# A nanobody against a Weeksellaceae rubredoxin-like domain

A loop phenylalanine stood out on the target, a rubredoxin-like domain-containing protein from Weeksellaceae: CDR1, CDR2 and the framework of the starting nanobody all met at this residue. The structures and binding outcomes here are all computed predictions, with no experimental affinity data behind them.

Target sequence: MIEYNCRVCGFNIFPDEFWEDESPTYLICPCCGCESGNDDYKIDSIKQYRDIWISKGAKWFNPKEIPEDWHLEEQLEKIPTKFR

Starting nanobody: QVQLQESGGGLVQAGGSLRLSCAASGRNSILFNNGWFRQAPGKEREFVAAINWFLDETKYVDSVKGRFTISRDNSKNTVYLEMNSLKPEDTAVYYCGAARRIDDILTGPEDYDYWGQGTQVTVSS

Backbone model:
């Protein structure tokens, strides 16, 4: 299974991939800064990273990549159900 | 394996400025707890400055407050120490450190997981 959405914040990196089956690609999410294969193996680690990131204002790791009309709540809905 | 490489040290007259850089590379090298420490001959390594980008927090030892600024450039995976109004007492080997922990800002050298090789800063009278 190919994962285009960040497990932490839901950012869609298509056509690049965060995970290819059970193998991380090691790409860094430009939104939350999570590196595929770093803190996104375990659900508890994913949730801890997300909780801290949101509590500090959900700032972008790479601000130049913020899309127009970006809304946190809409992006969080894109997190795959099993990682919420 | 995370590797840290300091640069930007050198000889400068008192009152001058230097900018140190700490570039991180390797697998899993995005680490948001970063610090600068320094060691003068015959002394213990001492805390200078720390940043936790994830928490938007910085800390400095009192002797450098207002003179030094720590910052991080995420696109370059590099941490900087801007050093202004340098004094002879600032003469030391400066080391950068990085830690995987994200939920606090770290000022103790024992809290850091990775270290660079150091860069010499010499401030003449």
């Amino acid at each position: 299974m190919i994962e285009y959405n960040c497990r932490v914040c839901g950012f869609n990196i298509f056509p690049d991939e965060f995970w290819e089956d059970e193998s991380p690609t090691y790409l860094i999410c430009p939104c939350c800064g999570c590196e595929s294969g770093n803190d996104d193996y375990k659900i508890d680690s994913i949730k801890q990273y997300r909780d801290i990131w949101i509590s500090k204002g959900a700032k972008w790791f790479n601000p130049k990549e913020i899309p127009e009309d970006w809304h946190l709540e809409e992006q969080l809905e894109k997190i795959p159900t099993k990682f919420r | 394996q995370v590797q840290l490489q300091e640069s930007g040290g050198g000889l400068v007259q008192a009152g001058g400025s230097l900018r140190l850089s700490c570039a991180a590379s390797g697998r899993n090298s995005i680490l948001f707890n970063n610090g600068w420490f320094r060691q003068a001959p015959g002394k213990e390594r001492e805390f200078v400055a720390a940043i936790n980008w994830f928490l938007d927090e910085t800390k400095y030892v009192d002797s450098v407050k207002g003179r030094f600024t720590i910052s991080r450039d995420n696109s370059k995976n590099t941490v900087y120490l801007e050093m202004n109004s340098l004094k002879p007492e600032d003469t030391a080997v400066y080391y950068c450190g990085a830690a995987r922990r994200i939920d606090d800002i770290l000022t103790g050298p024992e809290d850091y997981d990775y270290w660079g090789q150091g860069t010499q800063v010499t401030v003449s009278s």

Numbering is sequential along each chain, with no antibody scheme applied. Besides that phenylalanine, Phe61, the target offered a helix bearing Tyr49, Ile52 and Trp53, and a polar stretch around Glu35 and Asn38. Each design made one replacement in the baseline, the best design up to that point.

## The target's helix

The predicted binding call for I102L, in CDR3, was a large loss. Binder Ile102 had rested against target Tyr49 and Ile52, whereas the leucine variant could not be placed reliably. Leucine is just as large but branches farther from the backbone, which suggested that shape mattered here.

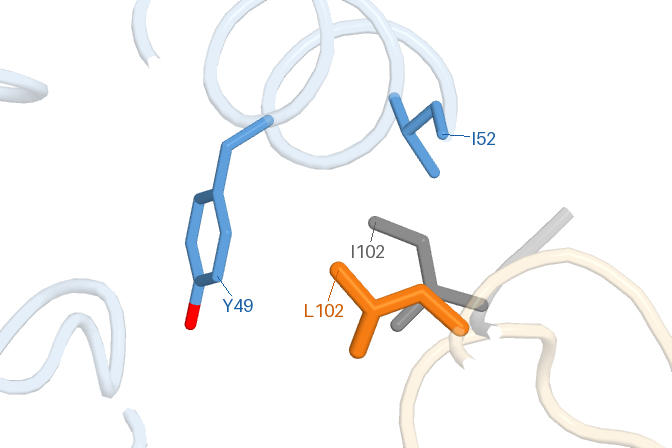
I102L beside target Tyr49 and Ile52, with the old side chain gray, the new one orange and target residues blue. Each close-up shows one of several predicted models, with close polar atoms joined by dashes; only those that persist from model to model count as bonds in the text.

F54L, in CDR2: a much better binder by prediction. Leu54 lay against target Tyr49, Ile52 and Trp53, as the phenylalanine had. Elsewhere, binder Ile30 gained a backbone hydrogen bond to target Asn38, and binder Phe32 reached target Gly33 and Tyr49. The smaller hydrophobic group may have let CDR1 settle closer while still covering the helix. This design became the baseline.

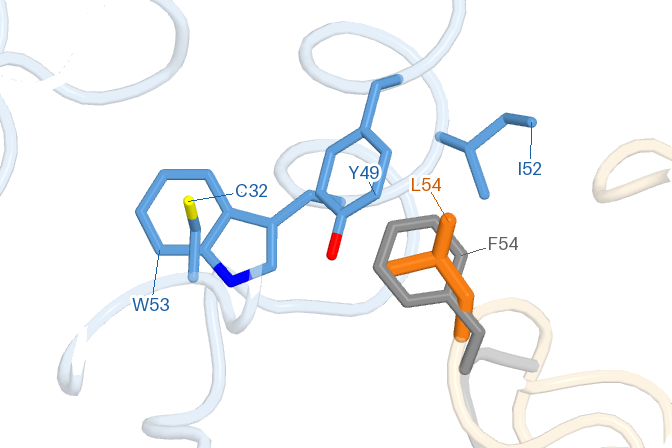
F54L with target Cys32, Tyr49, Ile52 and Trp53.

## CDR1 around target Phe61

Should F32W be adopted, the target would be expected to be held far more weakly. Binder Phe32 had touched target Gly33, Tyr49 and Phe61, and with tryptophan no dependable pose emerged. The double ring was probably too bulky for that space.

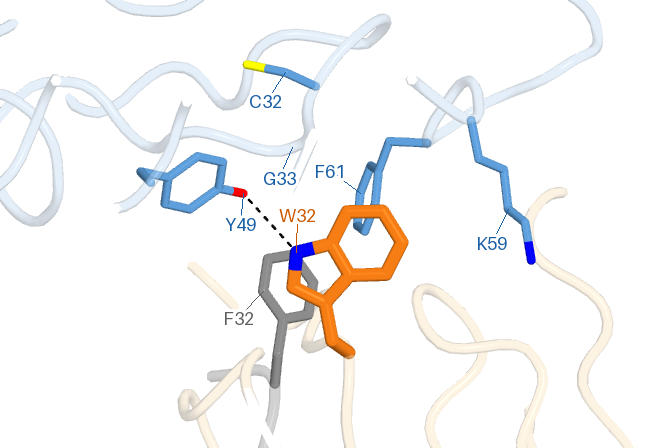
F32W with target Gly33, Tyr49, Lys59 and Phe61.

Assessed the F32Y variant; predicted verdict strongly detrimental. The phenylalanine's contacts again gave way to an uncertain pose. Tyrosine adds only a hydroxyl, which may have lacked either room or a hydrogen-bonding partner. Phe32 stayed in the binder.

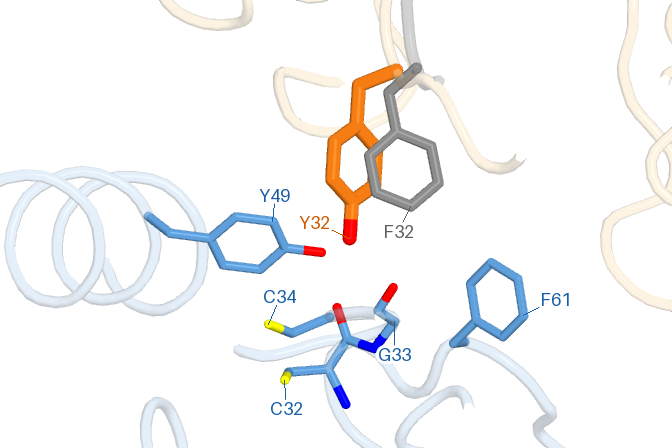
F32Y laid onto the baseline pose, near target Gly33, Tyr49 and Phe61.

As for I30G, the binder ended up binding better in the model. Glycine gave up the isoleucine's packing against target Ile28 and Phe61 but kept the backbone hydrogen bonds to target Glu35 and Asn38. Binder Trp53 also picked up target Cys32. The backbone seemed to be the useful part of this position, and glycine's small size and flexibility may have eased its fit. I30G joined F54L in the baseline.

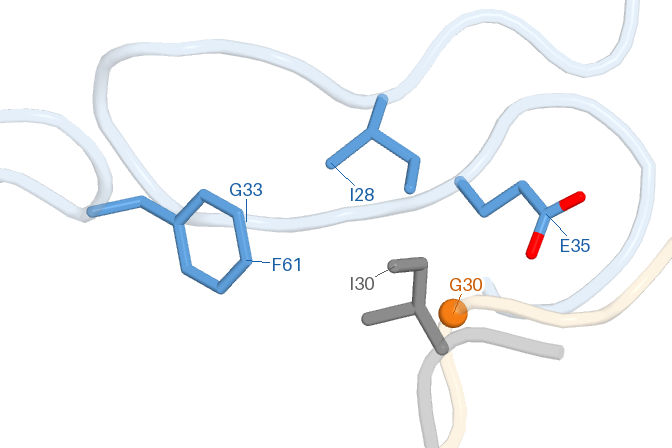
I30G with target Ile28, Gly33, Glu35 and Phe61.

## CDR2 and CDR3 along the helix and neighbouring loops

For I102H, the computed binding call was a large loss. In this baseline, binder Ile102 lay against target Gln48, Tyr49 and Ile52, while the histidine variant had no trustworthy placement. A flat, polar ring was presumably a poor substitute on this largely nonpolar patch.

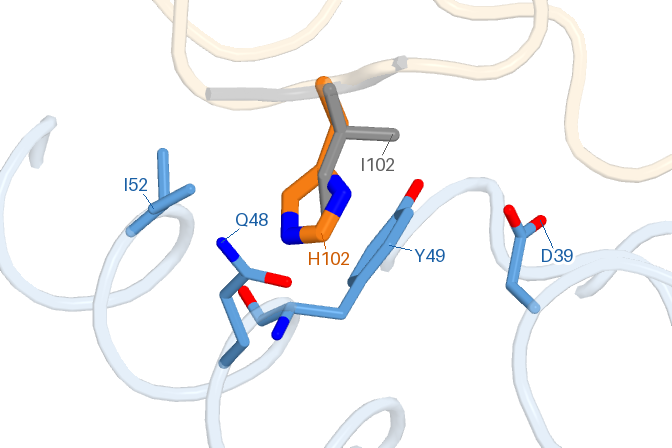
I102H laid onto the baseline pose, near target Asp39, Gln48, Tyr49 and Ile52.

L54K: a far worse predicted binder. Leu54 had covered target Tyr49, Ile52 and Trp53, and lysine left the complex poorly defined. Both phenylalanine and leucine had packed there, so the cost of burying a charge was a likely cause.

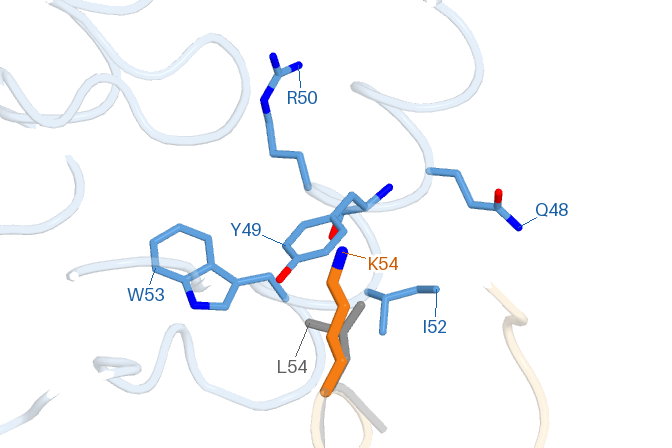
L54K laid onto the baseline pose, near target Tyr49, Ile52 and Trp53.

Were W53P adopted in CDR2, the modelled hold on the target would be far weaker. Binder Trp53 had contacted target Cys32 and Phe61, but no reliable arrangement was found with proline. This replacement removed a broad aromatic surface and constrained the backbone, and either could have been responsible.

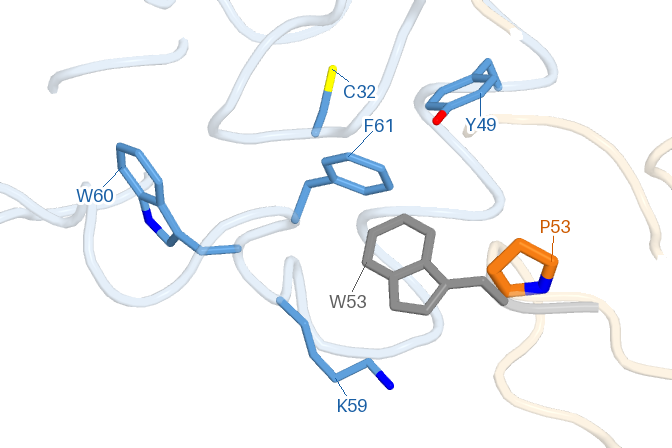
Binder W53P laid onto the baseline pose, near target Cys32, Trp60 and Phe61.

Assessed the D103Y variant in CDR3; computed verdict strongly detrimental. Binder Asp103 had hydrogen-bonded to target Gln48, whereas tyrosine leaned on Gln48 and Ile52. The pose shifted, binder Arg27 left target Tyr26, and binder Asn28 and Ser29 lost their backbone bonds to target Glu35. Accommodating the ring apparently came at the expense of CDR1.

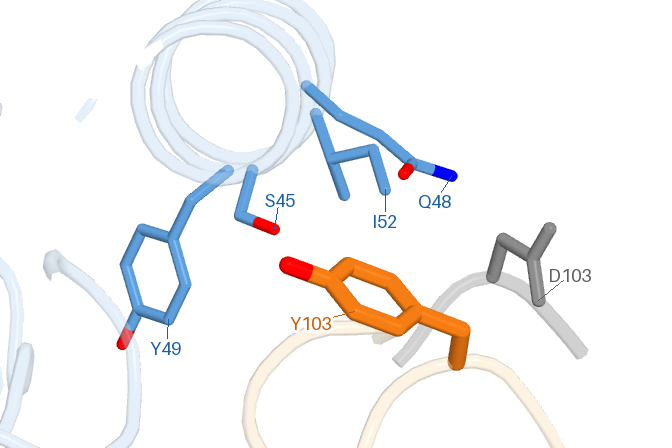
D103Y with target Ser45, Gln48, Tyr49 and Ile52.

## The target's strands and helix

As for G30N, the nanobody was predicted to bind far worse. In place of glycine's backbone bonds to target Glu35 and Asn38, asparagine touched target Ile28 and Phe61 and hydrogen-bonded to the Gly33 backbone. Binder Asn28 gained a bond to target Asn38, and binder Arg100 formed salt bridges with target Glu35 and Asp39. However, binder Asn28 and Ser29 lost their backbone bonds to Glu35, and binder Phe32 left Gly33. The added side chain seemed to disturb the CDR1 backbone more than the new contacts could repay.

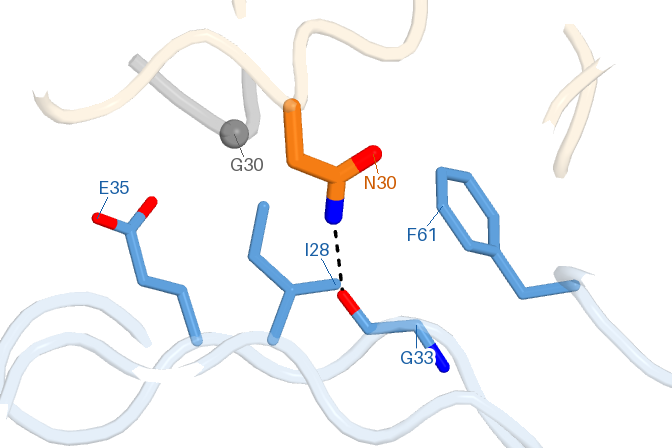
G30N with target Ile28, Gly33, Glu35 and Phe61.

The modelled binding call for I102V was a large loss. Valine kept target Tyr49 but no longer reached Gln48 or Ile52. Binder Leu55 gained a backbone bond to target Lys56, while binder Asn28, Ser29 and Gly30 lost theirs to target Glu35. Trimming a single carbon from CDR3 may thus have changed how CDR1 was seated.

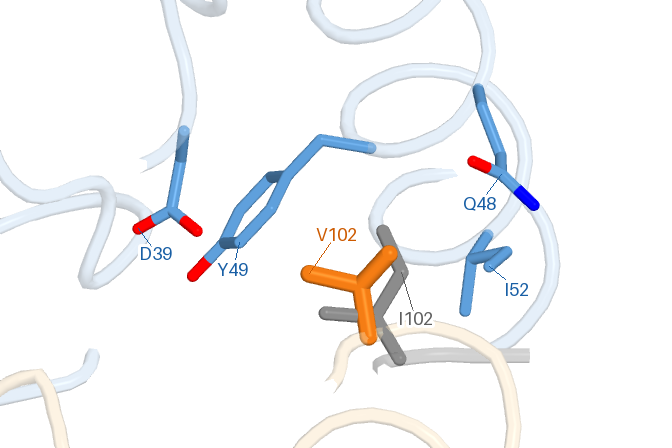
I102V with target Asp39, Gln48, Tyr49 and Ile52.

N28M, in CDR1: a much worse binder in the prediction. Binder Asn28 had made a backbone bond to target Glu35, and methionine found no lasting partner. Binder Ser29 also lost target Glu35, Arg100 lost target Asn38, and Ile102 lost target Ile52. Asparagine may have supported the loop shape that presented the backbone.

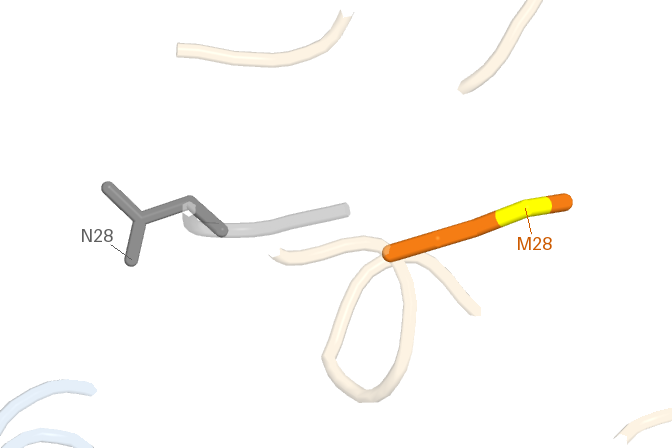
N28M, with the old binder laid onto the new pose.

Should R27S be adopted, a far weaker hold on the target would be expected. Binder Arg27, in CDR1, had lain against target Tyr26, while serine made no consistent contact and was probably too short to reach the ring. The hydrogen bonds from binder Arg100 to target Asn38 and from binder Asp103 to target Gln48 disappeared too.

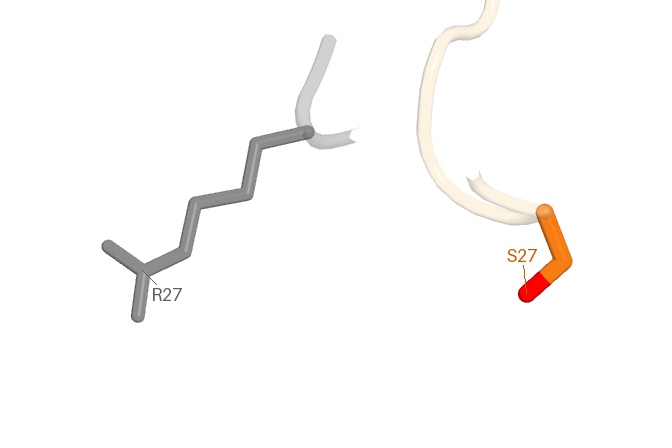
R27S, with the old binder superimposed on the new pose.

## CDR1 and CDR3 across the site

Assessed the R100S variant in CDR3; predicted verdict strongly detrimental. Binder Arg100 had hydrogen-bonded to target Asn38, and the serine variant lacked a convincing pose. Arginine's reach, and perhaps its positive charge near target Glu35 and Asp39, appeared to suit this region.

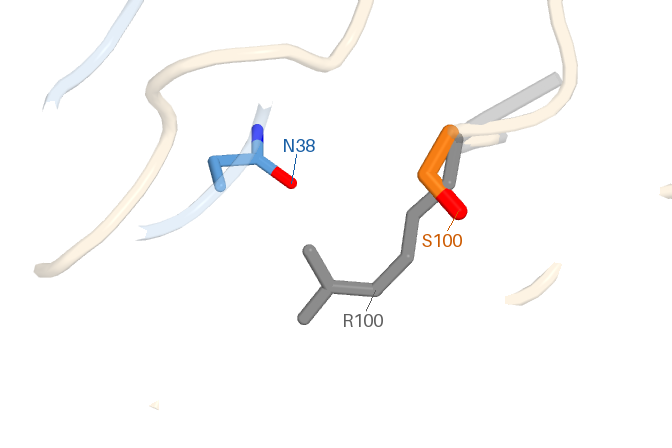
R100S laid onto the baseline pose, near target Asn38.

As for F32T, the binder ended up binding worse in the model. Phe32 had touched target Gly33 and Phe61 in this baseline, but threonine kept no stable contact. Binder Asn28 now packed against target Glu35, and binder Arg100 formed salt bridges with target Glu35 and Asp39, yet the CDR1 backbone bonds to Glu35 were lost. Together with the tryptophan and tyrosine designs, this suggested a space sized for a plain phenyl ring.

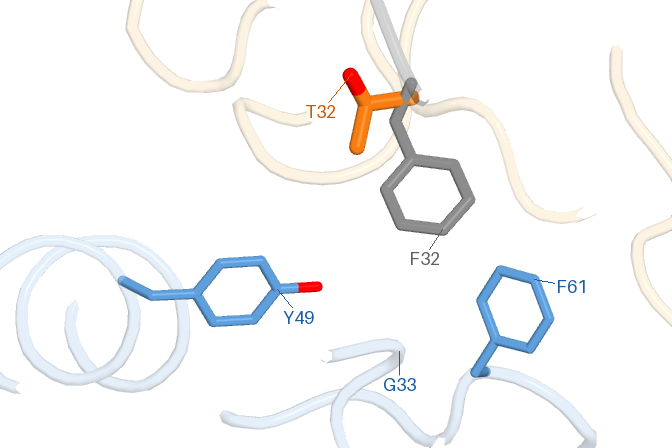
F32T with target Gly33, Tyr49 and Phe61.

The computed binding call for S29R, in CDR1, was a large loss. Binder Ser29 had formed a backbone bond to target Glu35, and with arginine the placement became unreliable. So long a side chain may have crowded the backbone's approach, despite its complementary charge.

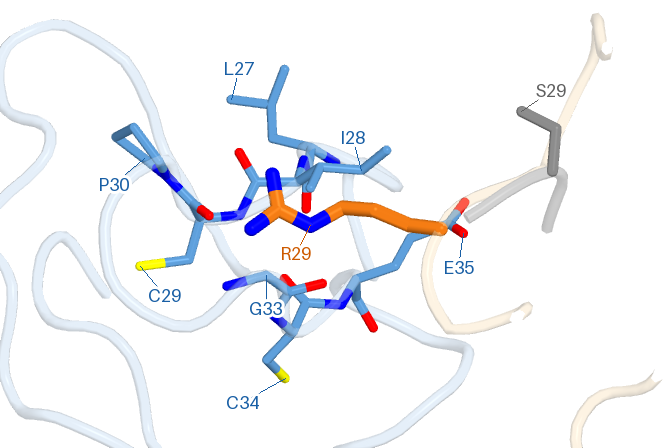
S29R laid onto the baseline pose, near target Ile28, Pro30, Gly33 and Glu35.

I102R: a far worse binder by prediction. Isoleucine's packing against target Gln48, Tyr49 and Ile52 gave way to an unresolved pose. A long, charged side chain probably matched neither the shape nor the chemistry of this patch.

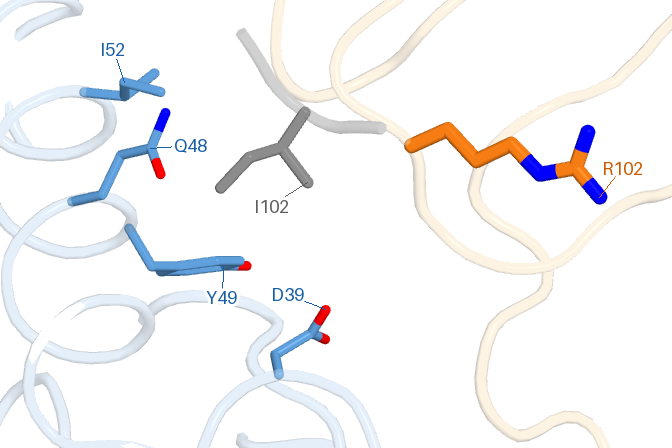
I102R with target Asp39, Gln48, Tyr49 and Ile52.

## The whole interface

The best design carried F54L and I30G. It was predicted to bind far better than the starting nanobody, and its interface was modelled with confidence.

Final nanobody: QVQLQESGGGLVQAGGSLRLSCAASGRNSGLFNNGWFRQAPGKEREFVAAINWLLDETKYVDSVKGRFTISRDNSKNTVYLEMNSLKPEDTAVYYCGAARRIDDILTGPEDYDYWGQGTQVTVSS

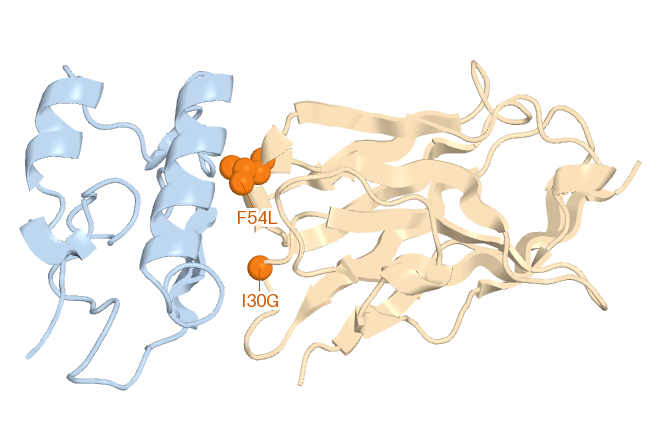
The final complex, with the target pale blue, the binder pale orange and the side chains that differ from the start as orange spheres.

Against the target's helix, the predictions favored closely fitted aliphatic side chains: leucine at binder position 54 and specifically isoleucine at 102. Around target Phe61, they favored keeping the binder's aromatic Phe32 and Trp53. Along target Glu35, they favored the compact binder run of Asn28, Ser29 and Gly30, held by backbone hydrogen bonds.

They also favored retaining binder Arg27 on target Tyr26, Arg100 on target Asn38 and Asp103 on target Gln48. Binder Asp56 paired with target Lys59 and framework Asn74 contacted target Phe61, but neither was varied.

The predictions disfavored polar or charged replacements on the hydrophobic patch, larger rings at binder position 32, bulkier residues at 28 to 30, and shortening at 27, 32, 100 or 102. New packing or salt bridges did not compensate in any design that lost the CDR1 backbone bonds to target Glu35.